Fitting a helical minibinder to a GNAT family N-acetyltransferase

The site on this GNAT family N-acetyltransferase from Actinomycetes poses a mixed chemical problem. A helix and its neighboring loops expose leucine, alanine and proline, with arginines at the margins, so a binder must cover greasy surface while accommodating positive charge. All structures and binding outcomes here are computed predictions, not measurements.

Target sequence: MRRKRTAGASREPTPARGTLVHVSYDSPAARELTRALHAEQRATYGRADDPEATEPAEFAPPKGAFLVVVRPGGAALACGGWRTAAGATAEIKRMYVSPAARGHGLGSHILAALESDARSHGMTRVILETGVRNLAALALYTRRGYAPIAPYVAGRDPRVNRALGKPLVAGG

Starting binder: MSEEELILEVMEAMKDLVPFAKDKKKARELYKKYKKRKKKATLEEVQEYFLEFLDFLLEEREKQ

In silico complex, binder last:
């Protein structure tokens, strides 16, 4: 029998992946990430909605939620939220993964958690908008089962934004 | 994500959408056309193929 008390090195000290947590939309981590998203959207498109013009209650249970991924030590890595649009339709908003955290599946992870949370609160359908220049987001949503739907915001230009949707219940 | 990886993800996304089409044969034909064209395509051209595919699916659904 080898002595296996050895090498606590199997306890990987590598930077932990973040922890997914529910937060208030006006929490420090949510503000940090939504401000970064806003800056990126302005840099890419020249304009972006002010994230702080949205009432935090829109992303509060039971009619919404806001999720962040945070690292031990408090670094905010990624976020997203859902809110009630109409009836049992949830809208995904504020999806963002910080550049340093990209390529590790955080967007897909957050999206799945938002869908599960919305479903647990009685939502039967989820919708979202994303910019056509954000090809990675379009692919992410499509790979997660979203399909094109008619625009749901008046005045949207389909050469700039696309709307996608997905049922949350499949027959049941 | 590299440009090459993004192109591959977009192609997989289009493939994943084929079952959602009403006319799956037409959707498969469009997918194959874009798959052939991507071999010499820029990222912007692949983006256009994807948007065209999304338009096909949306228009098909709106004719119900």
């Amino acid at each position: 029998m080898r002595r296996k008390r050895t090498a606590g090195a199997s306890r990987e000290p590598t930077p932990a992946r973040g922890t997914l947590v529910h937060v208030s939309y006006d929490s420090p981590a949510a503000r940090e990430l939504t401000r970064a998203l806003h800056a990126e959207q302005r840099a890419t498109y020249g304009r972006a909605d002010d994230p702080e013009a949205t009432e935090p209650a829109e992303f509060a249970p039971p009619k919404g939620a806001f999720l962040v991924v945070v690292r031990p030590g408090g670094a905010a890595l990624a976020c997203g939220g859902w809110r009630t649009a109409a009836g049992a339709t949830a809208e995904i908003k504020r999806m963002y993964v910080s550049p340093a955290a990209r390529g590790h599946g955080l967007g897909s992870h957050i999206l799945a958690a938002l869908e599960s949370d919305a479903r647990s609160h009685g939502m039967t359908r989820v919708i979202l908008e994303t910019g056509v220049r954000n090809l990675a987001a379009l692919a992410l949503y499509t790979r997660r089962g979203y399909a094109p739907i008619a625009p749901y915001v008046a005045g949207r230009d389909p050469r700039v934004n696309r709307a996608l949707g997905k049922p949350l219940v499949a027959g049941g | 994500m590299s440009e090459e990886e993004l192109i591959l993800e977009v192609m997989e996304a289009m493939k994943d959408l084929v079952p959602f089409a009403k006319d799956k044969k037409k959707a498969r034909e469009l997918y194959k056309k874009y798959k052939k064209r991507k071999k010499k395509a820029t990222l912007e051209e692949v983006q256009e193929y994807f948007l065209e595919f999304l338009d096909f699916l949306l228009e098909e659904r709106e004719k119900q």

The binder has 64 residues, so any residue numbered above 100 belongs to the target. Its helix 1 lies across L135, A139 and T142, with E9 and D16 pairing with R143. Helix 3 runs from V132 to P148 and I149, with D55 pairing with R162. Each trial modifies the parent sequence, meaning the best design so far.

Trial 1. Binding is evaluated for D16P with L17M, which is predicted to hurt it badly. Proline gives up the R143 salt bridge, methionine keeps T142 but loses A147, and contacts from E12, A13 and F50 also go. Proline lacks an amide hydrogen and may disturb helix 1. The parent sequence stands.

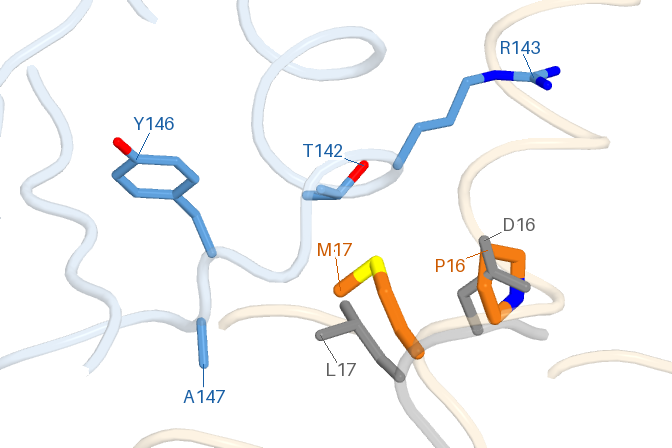
D16P and L17M beside T142, R143 and A147, with old side chains gray, new ones orange and target residues blue. These views use one predicted model apiece and draw its polar contacts as dashes; the text counts only contacts that most of the models share.

Trial 2. Through L51F and L58M, predicted affinity falls. F51 keeps V132 but trades R162 for L138, while neighboring F50 loses T142. M58 touches the same residues as leucine, so I suspect crowding by adjacent rings, though either swap could contribute. Neither is kept.

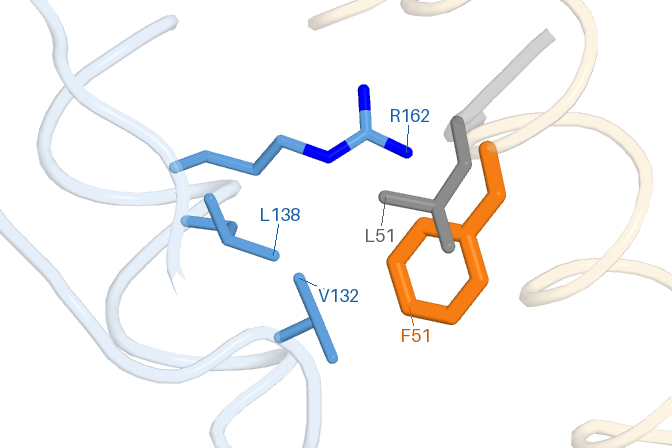
L51F with target V132, L138 and R162.

Trial 3. Placed in the parent sequence, Q47R with Y49W seems favorable to modelled binding. Arginine still rests against L135 but lacks glutamine's hydrogen bond to the V132 backbone, and position 49 has no lasting target contact before or after. The contacts do not explain the gain. Both swaps carry forward.

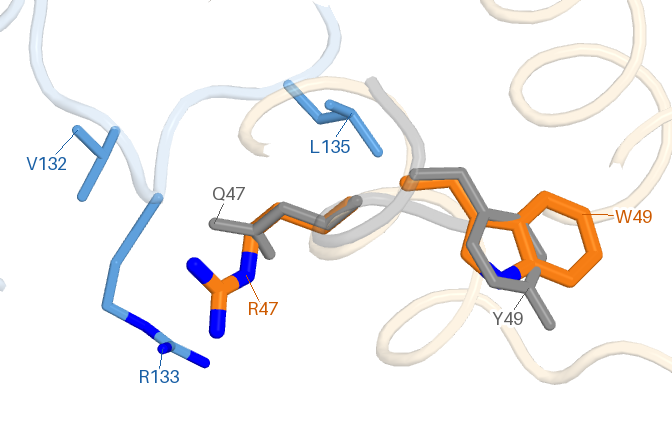
Q47R and Y49W with target V132, R133 and L135.

Trial 4. Relative to the parent sequence, L17S with R47Y is expected to bind much worse. The model finds no reliable docking arrangement. Serine is probably too small and polar to replace leucine against T142 and A147, and a rigid tyrosine may fit L135 less readily than flexible arginine. Both are dropped.

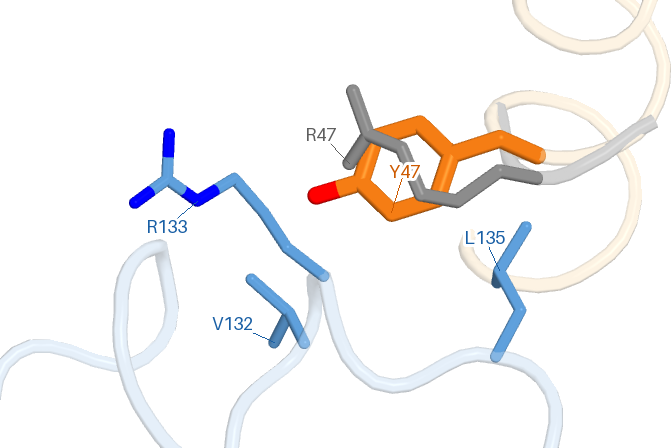
R47Y with target V132, R133 and L135.

Trial 5. In the calculation, R47N with L58E is predicted to weaken binding sharply. The binder's placement becomes uncertain. Asparagine shortens the side chain that reached L135, and glutamate puts charge where leucine covered nonpolar P148 and I149, both plausible costs. The parent sequence is unchanged.

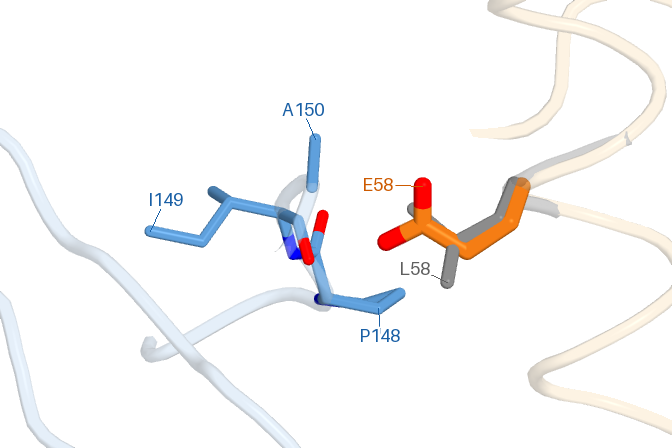
L58E near target P148, I149 and A150, with the variant overlaid on the earlier pose.

Trial 6. Against the target, the F20D and F50S variant is predicted to perform far worse than the parent sequence. No convincing complex emerges. F20 lay against A147, and F50 spanned L135, L138 and T142, so two small polar replacements presumably strip away too much hydrophobic surface. Neither stays.

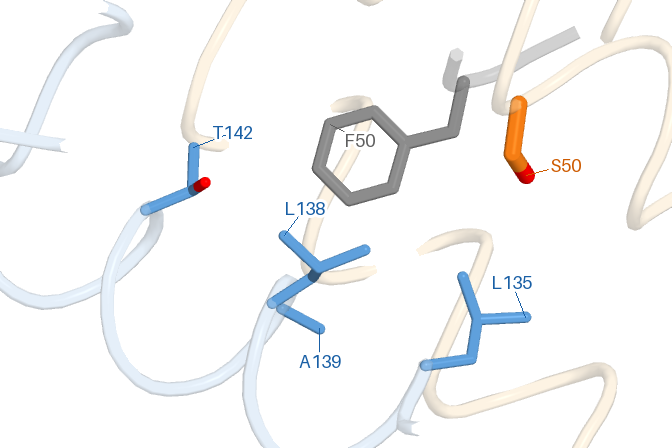
F50S near target L135, L138 and T142, with the variant superposed on the earlier pose.

Trial 7. Binding is evaluated for D55Y with L58Q, and the prediction is a severe loss. The model cannot settle on an interface. Tyrosine removes the charge that paired with R162, while glutamine offers a polar amide to P148 and I149, likely a poor substitute for leucine. Both are discarded.

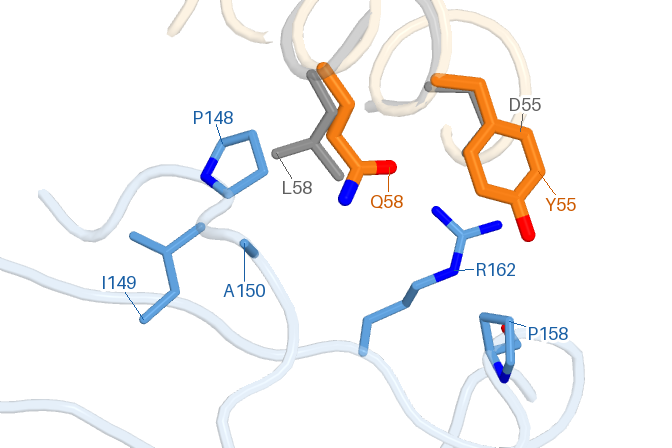
D55Y and L58Q near target P148, I149 and R162, with the variant laid over the earlier pose.

Trial 8. Through F50L and L54Y, predicted affinity rises. L50 retains only L138 of its predecessor's partners, and A13 loses A139. But where L54 touched just P148, tyrosine also reaches L138 and L164 and hydrogen-bonds to T142. The smaller residue at 50 may make room for this ring, although the swaps are not tested apart. Both join the parent sequence.

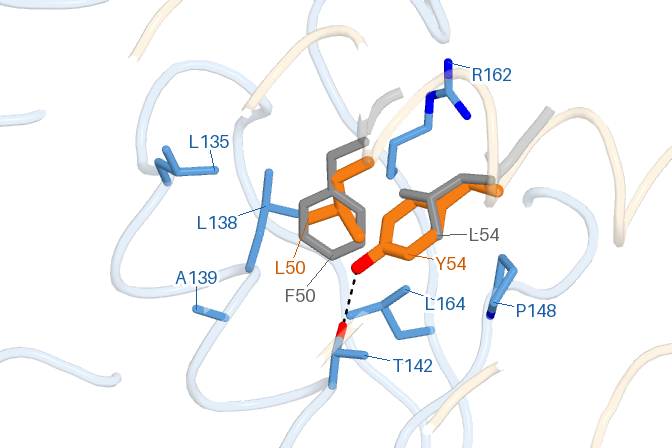
F50L and L54Y with target L138, T142, P148 and L164.

Trial 9. Together, E9D, D55N and L58I seem strongly unfavorable to computed binding. Conservative as they look, they leave no dependable pose. Aspartate shortens the reach toward R143, asparagine removes the charge facing R162, and isoleucine moves the branch point beside P148 and I149. Any could matter, and none is retained.

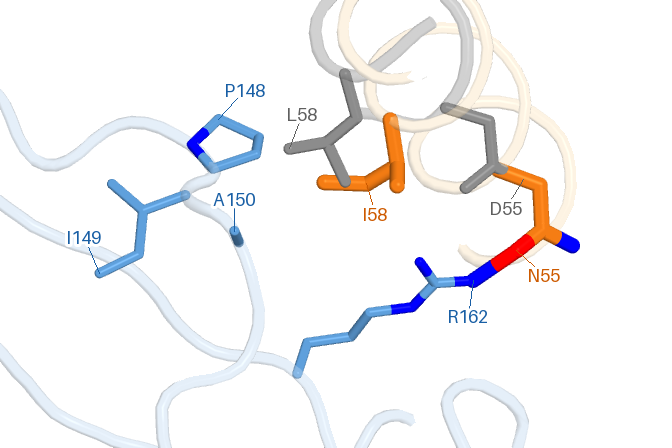
D55N and L58I with target P148, I149 and R162.

Trial 10. Relative to the parent sequence, V10A with F20H and F53M is expected to bind better. A10 still touches L135, H20 still meets A147, and position 53 remains without a stable target contact. R47 gains contact with R133. Alanine's preference for helices might help, but the cause is unclear. All three carry forward.

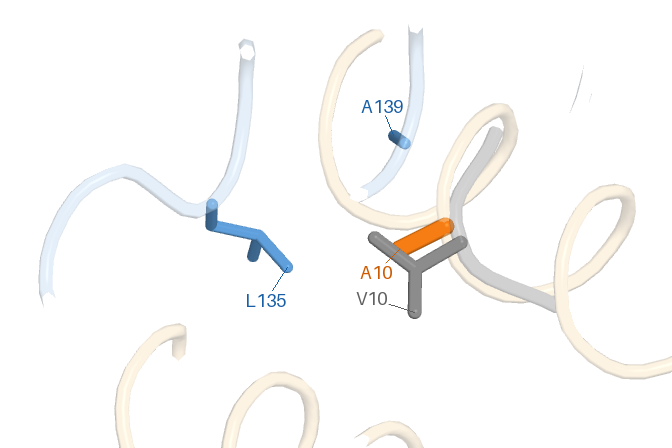
V10A with target L135 and A139.

Trial 11. In the calculation, L17M with Y54Q and R61Y is predicted to weaken binding. M17 preserves the T142 contact. Q54 keeps P148 and hydrogen-bonds to R162, but loses L138, L164 and the bond to T142. Y61 forfeits arginine's hydrogen bond to the P148 backbone. The new bond apparently cannot repay these losses, and the parent sequence stands.

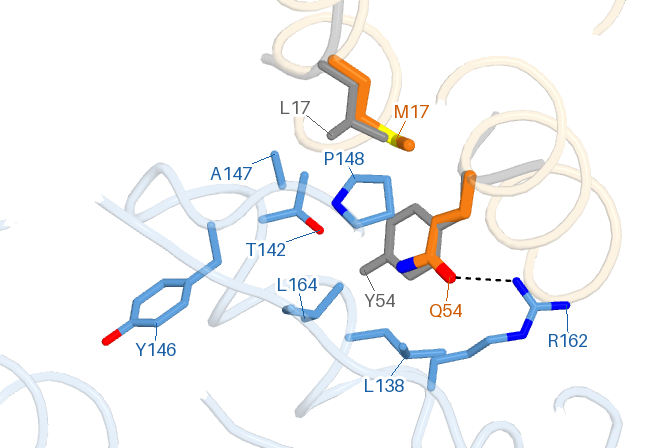
Y54Q and L17M with target L138, T142, P148, R162 and L164.

Trial 12. Against the target, the M1E, A10D and L17F variant is predicted to fare far worse than the parent sequence. Its docking is unresolved. M1 only grazed G103, so I suspect the charge introduced against L135 at position 10, or the larger ring beside T142 at 17. All are dropped.

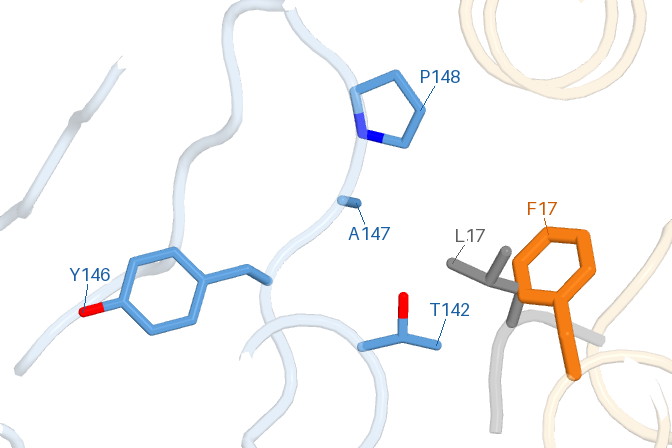
L17F with target T142, A147 and P148.

Trial 13. Binding is evaluated for L6H with L51A, which is predicted to hurt it greatly. The binder shifts. H6 loses leucine's hold on L135 and A136, and position 51 leaves V132 and R162 for A139 and R143. E9 and E12 lose R143, and A10 loses L135. The two leucines may help fix the binder's orientation, and both remain.

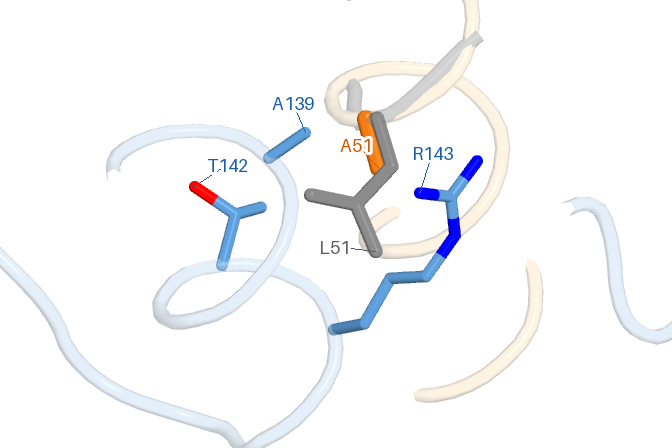
L51A with target A139, T142 and R143, with the old binder overlaid on the new pose.

Trial 14. Through R47Y and Y54I, predicted affinity falls steeply. No trustworthy arrangement remains. In the parent sequence, R47 now hydrogen-bonds to the V132 backbone and lies against R133 and L135, which tyrosine may not reproduce. Isoleucine lacks both Y54's hydroxyl for T142 and its long reach toward L164. Neither is adopted.

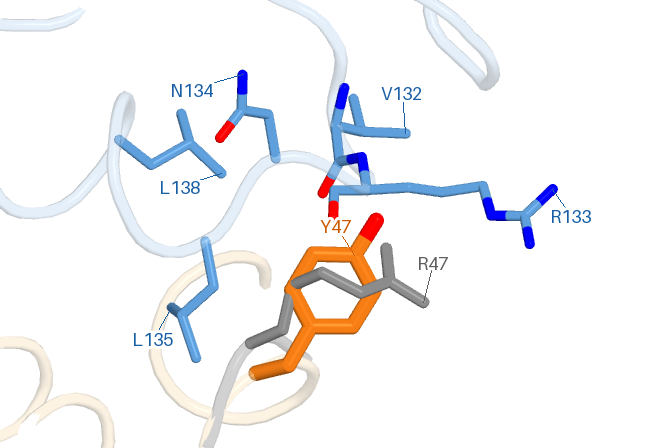
R47Y with target V132, R133 and L135.

Trial 15. Combined, M14I, R47Q and L58K seem highly unfavorable to modelled binding. Position 14 has no persistent target contact either way. Q47 keeps the V132 bond and R133 but loses L135, K58 loses I149 and only brushes P148, and H20 loses A147. Since glutamine served at 47 in the starting binder, lysine is my main suspect. All three are discarded.

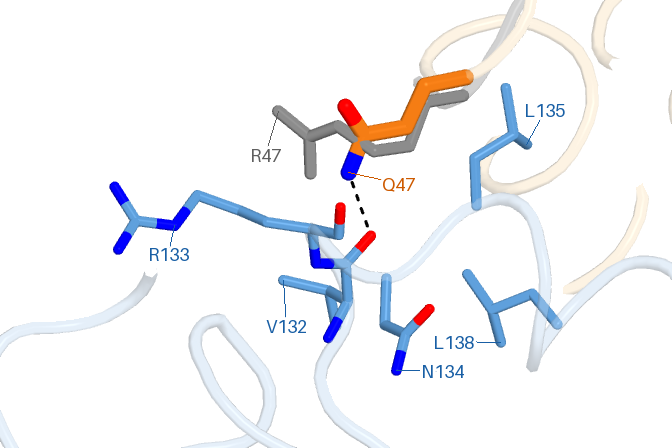
R47Q with target V132, R133 and L135.

Trial 16. Relative to the parent sequence, V46Y with L50V is expected to bind much worse. The model gives no credible placement. Tyrosine adds bulk where valine merely skimmed L135, while the shorter valine at 50 may fall short of L138. Neither is kept.

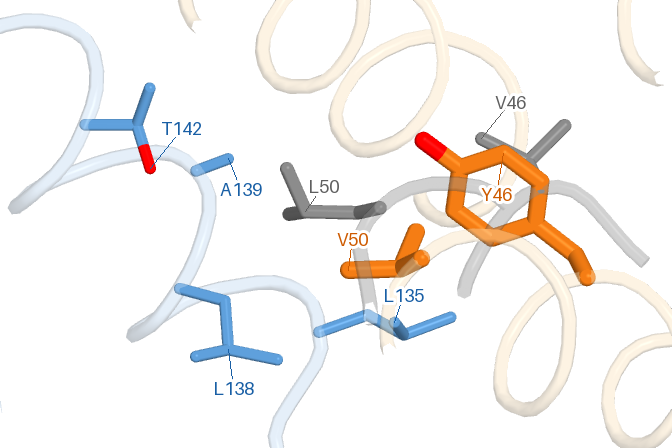
V46Y and L50V with target L135, L138 and T142.

The best design overall comes from trial 10 and carries V10A, F20H, Q47R, Y49W, F50L, F53M and L54Y. It is predicted to bind far better than the starting binder, with a confidently modelled interface.

Final binder: MSEEELILEAMEAMKDLVPHAKDKKKARELYKKYKKRKKKATLEEVREWLLEMYDFLLEEREKQ

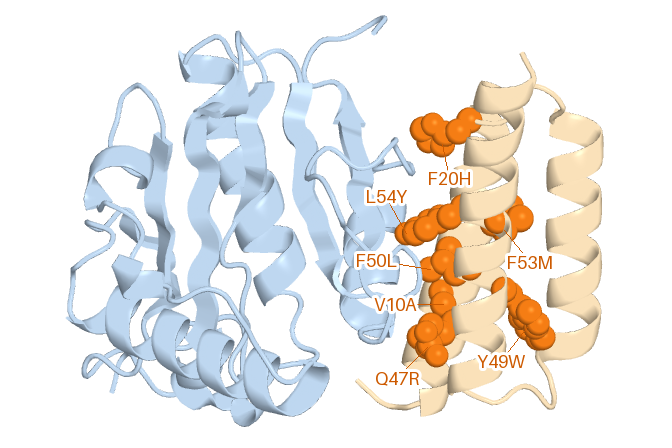
The final complex, with the target pale blue, the binder pale orange and side chains that differ from the start as orange spheres.

Every trial combines swaps, so preferences at single positions are inferences. The predictions favor a nonpolar face on the binder: leucines at 6, 17, 50, 51 and 58, covering L135, T142, L138, V132 and the P148–I149 loop respectively, with small alanines at 10 and 13 against the target helix. Tyrosine suits position 54, where it both covers hydrophobic surface and bonds to T142, and histidine is tolerated at 20 against A147.

Around that face, the predictions favor acidic side chains at 9 and 16 for R143 and at 55 for R162, and arginines at 47 and 61 for the backbone of V132 and P148. They argue against proline in helix 1, charged or small polar groups in the hydrophobic center, and aromatic rings at 17, 46, 47 or 51. They also caution against replacing L58, since every variant that does so loses predicted affinity, even with another hydrophobic residue there.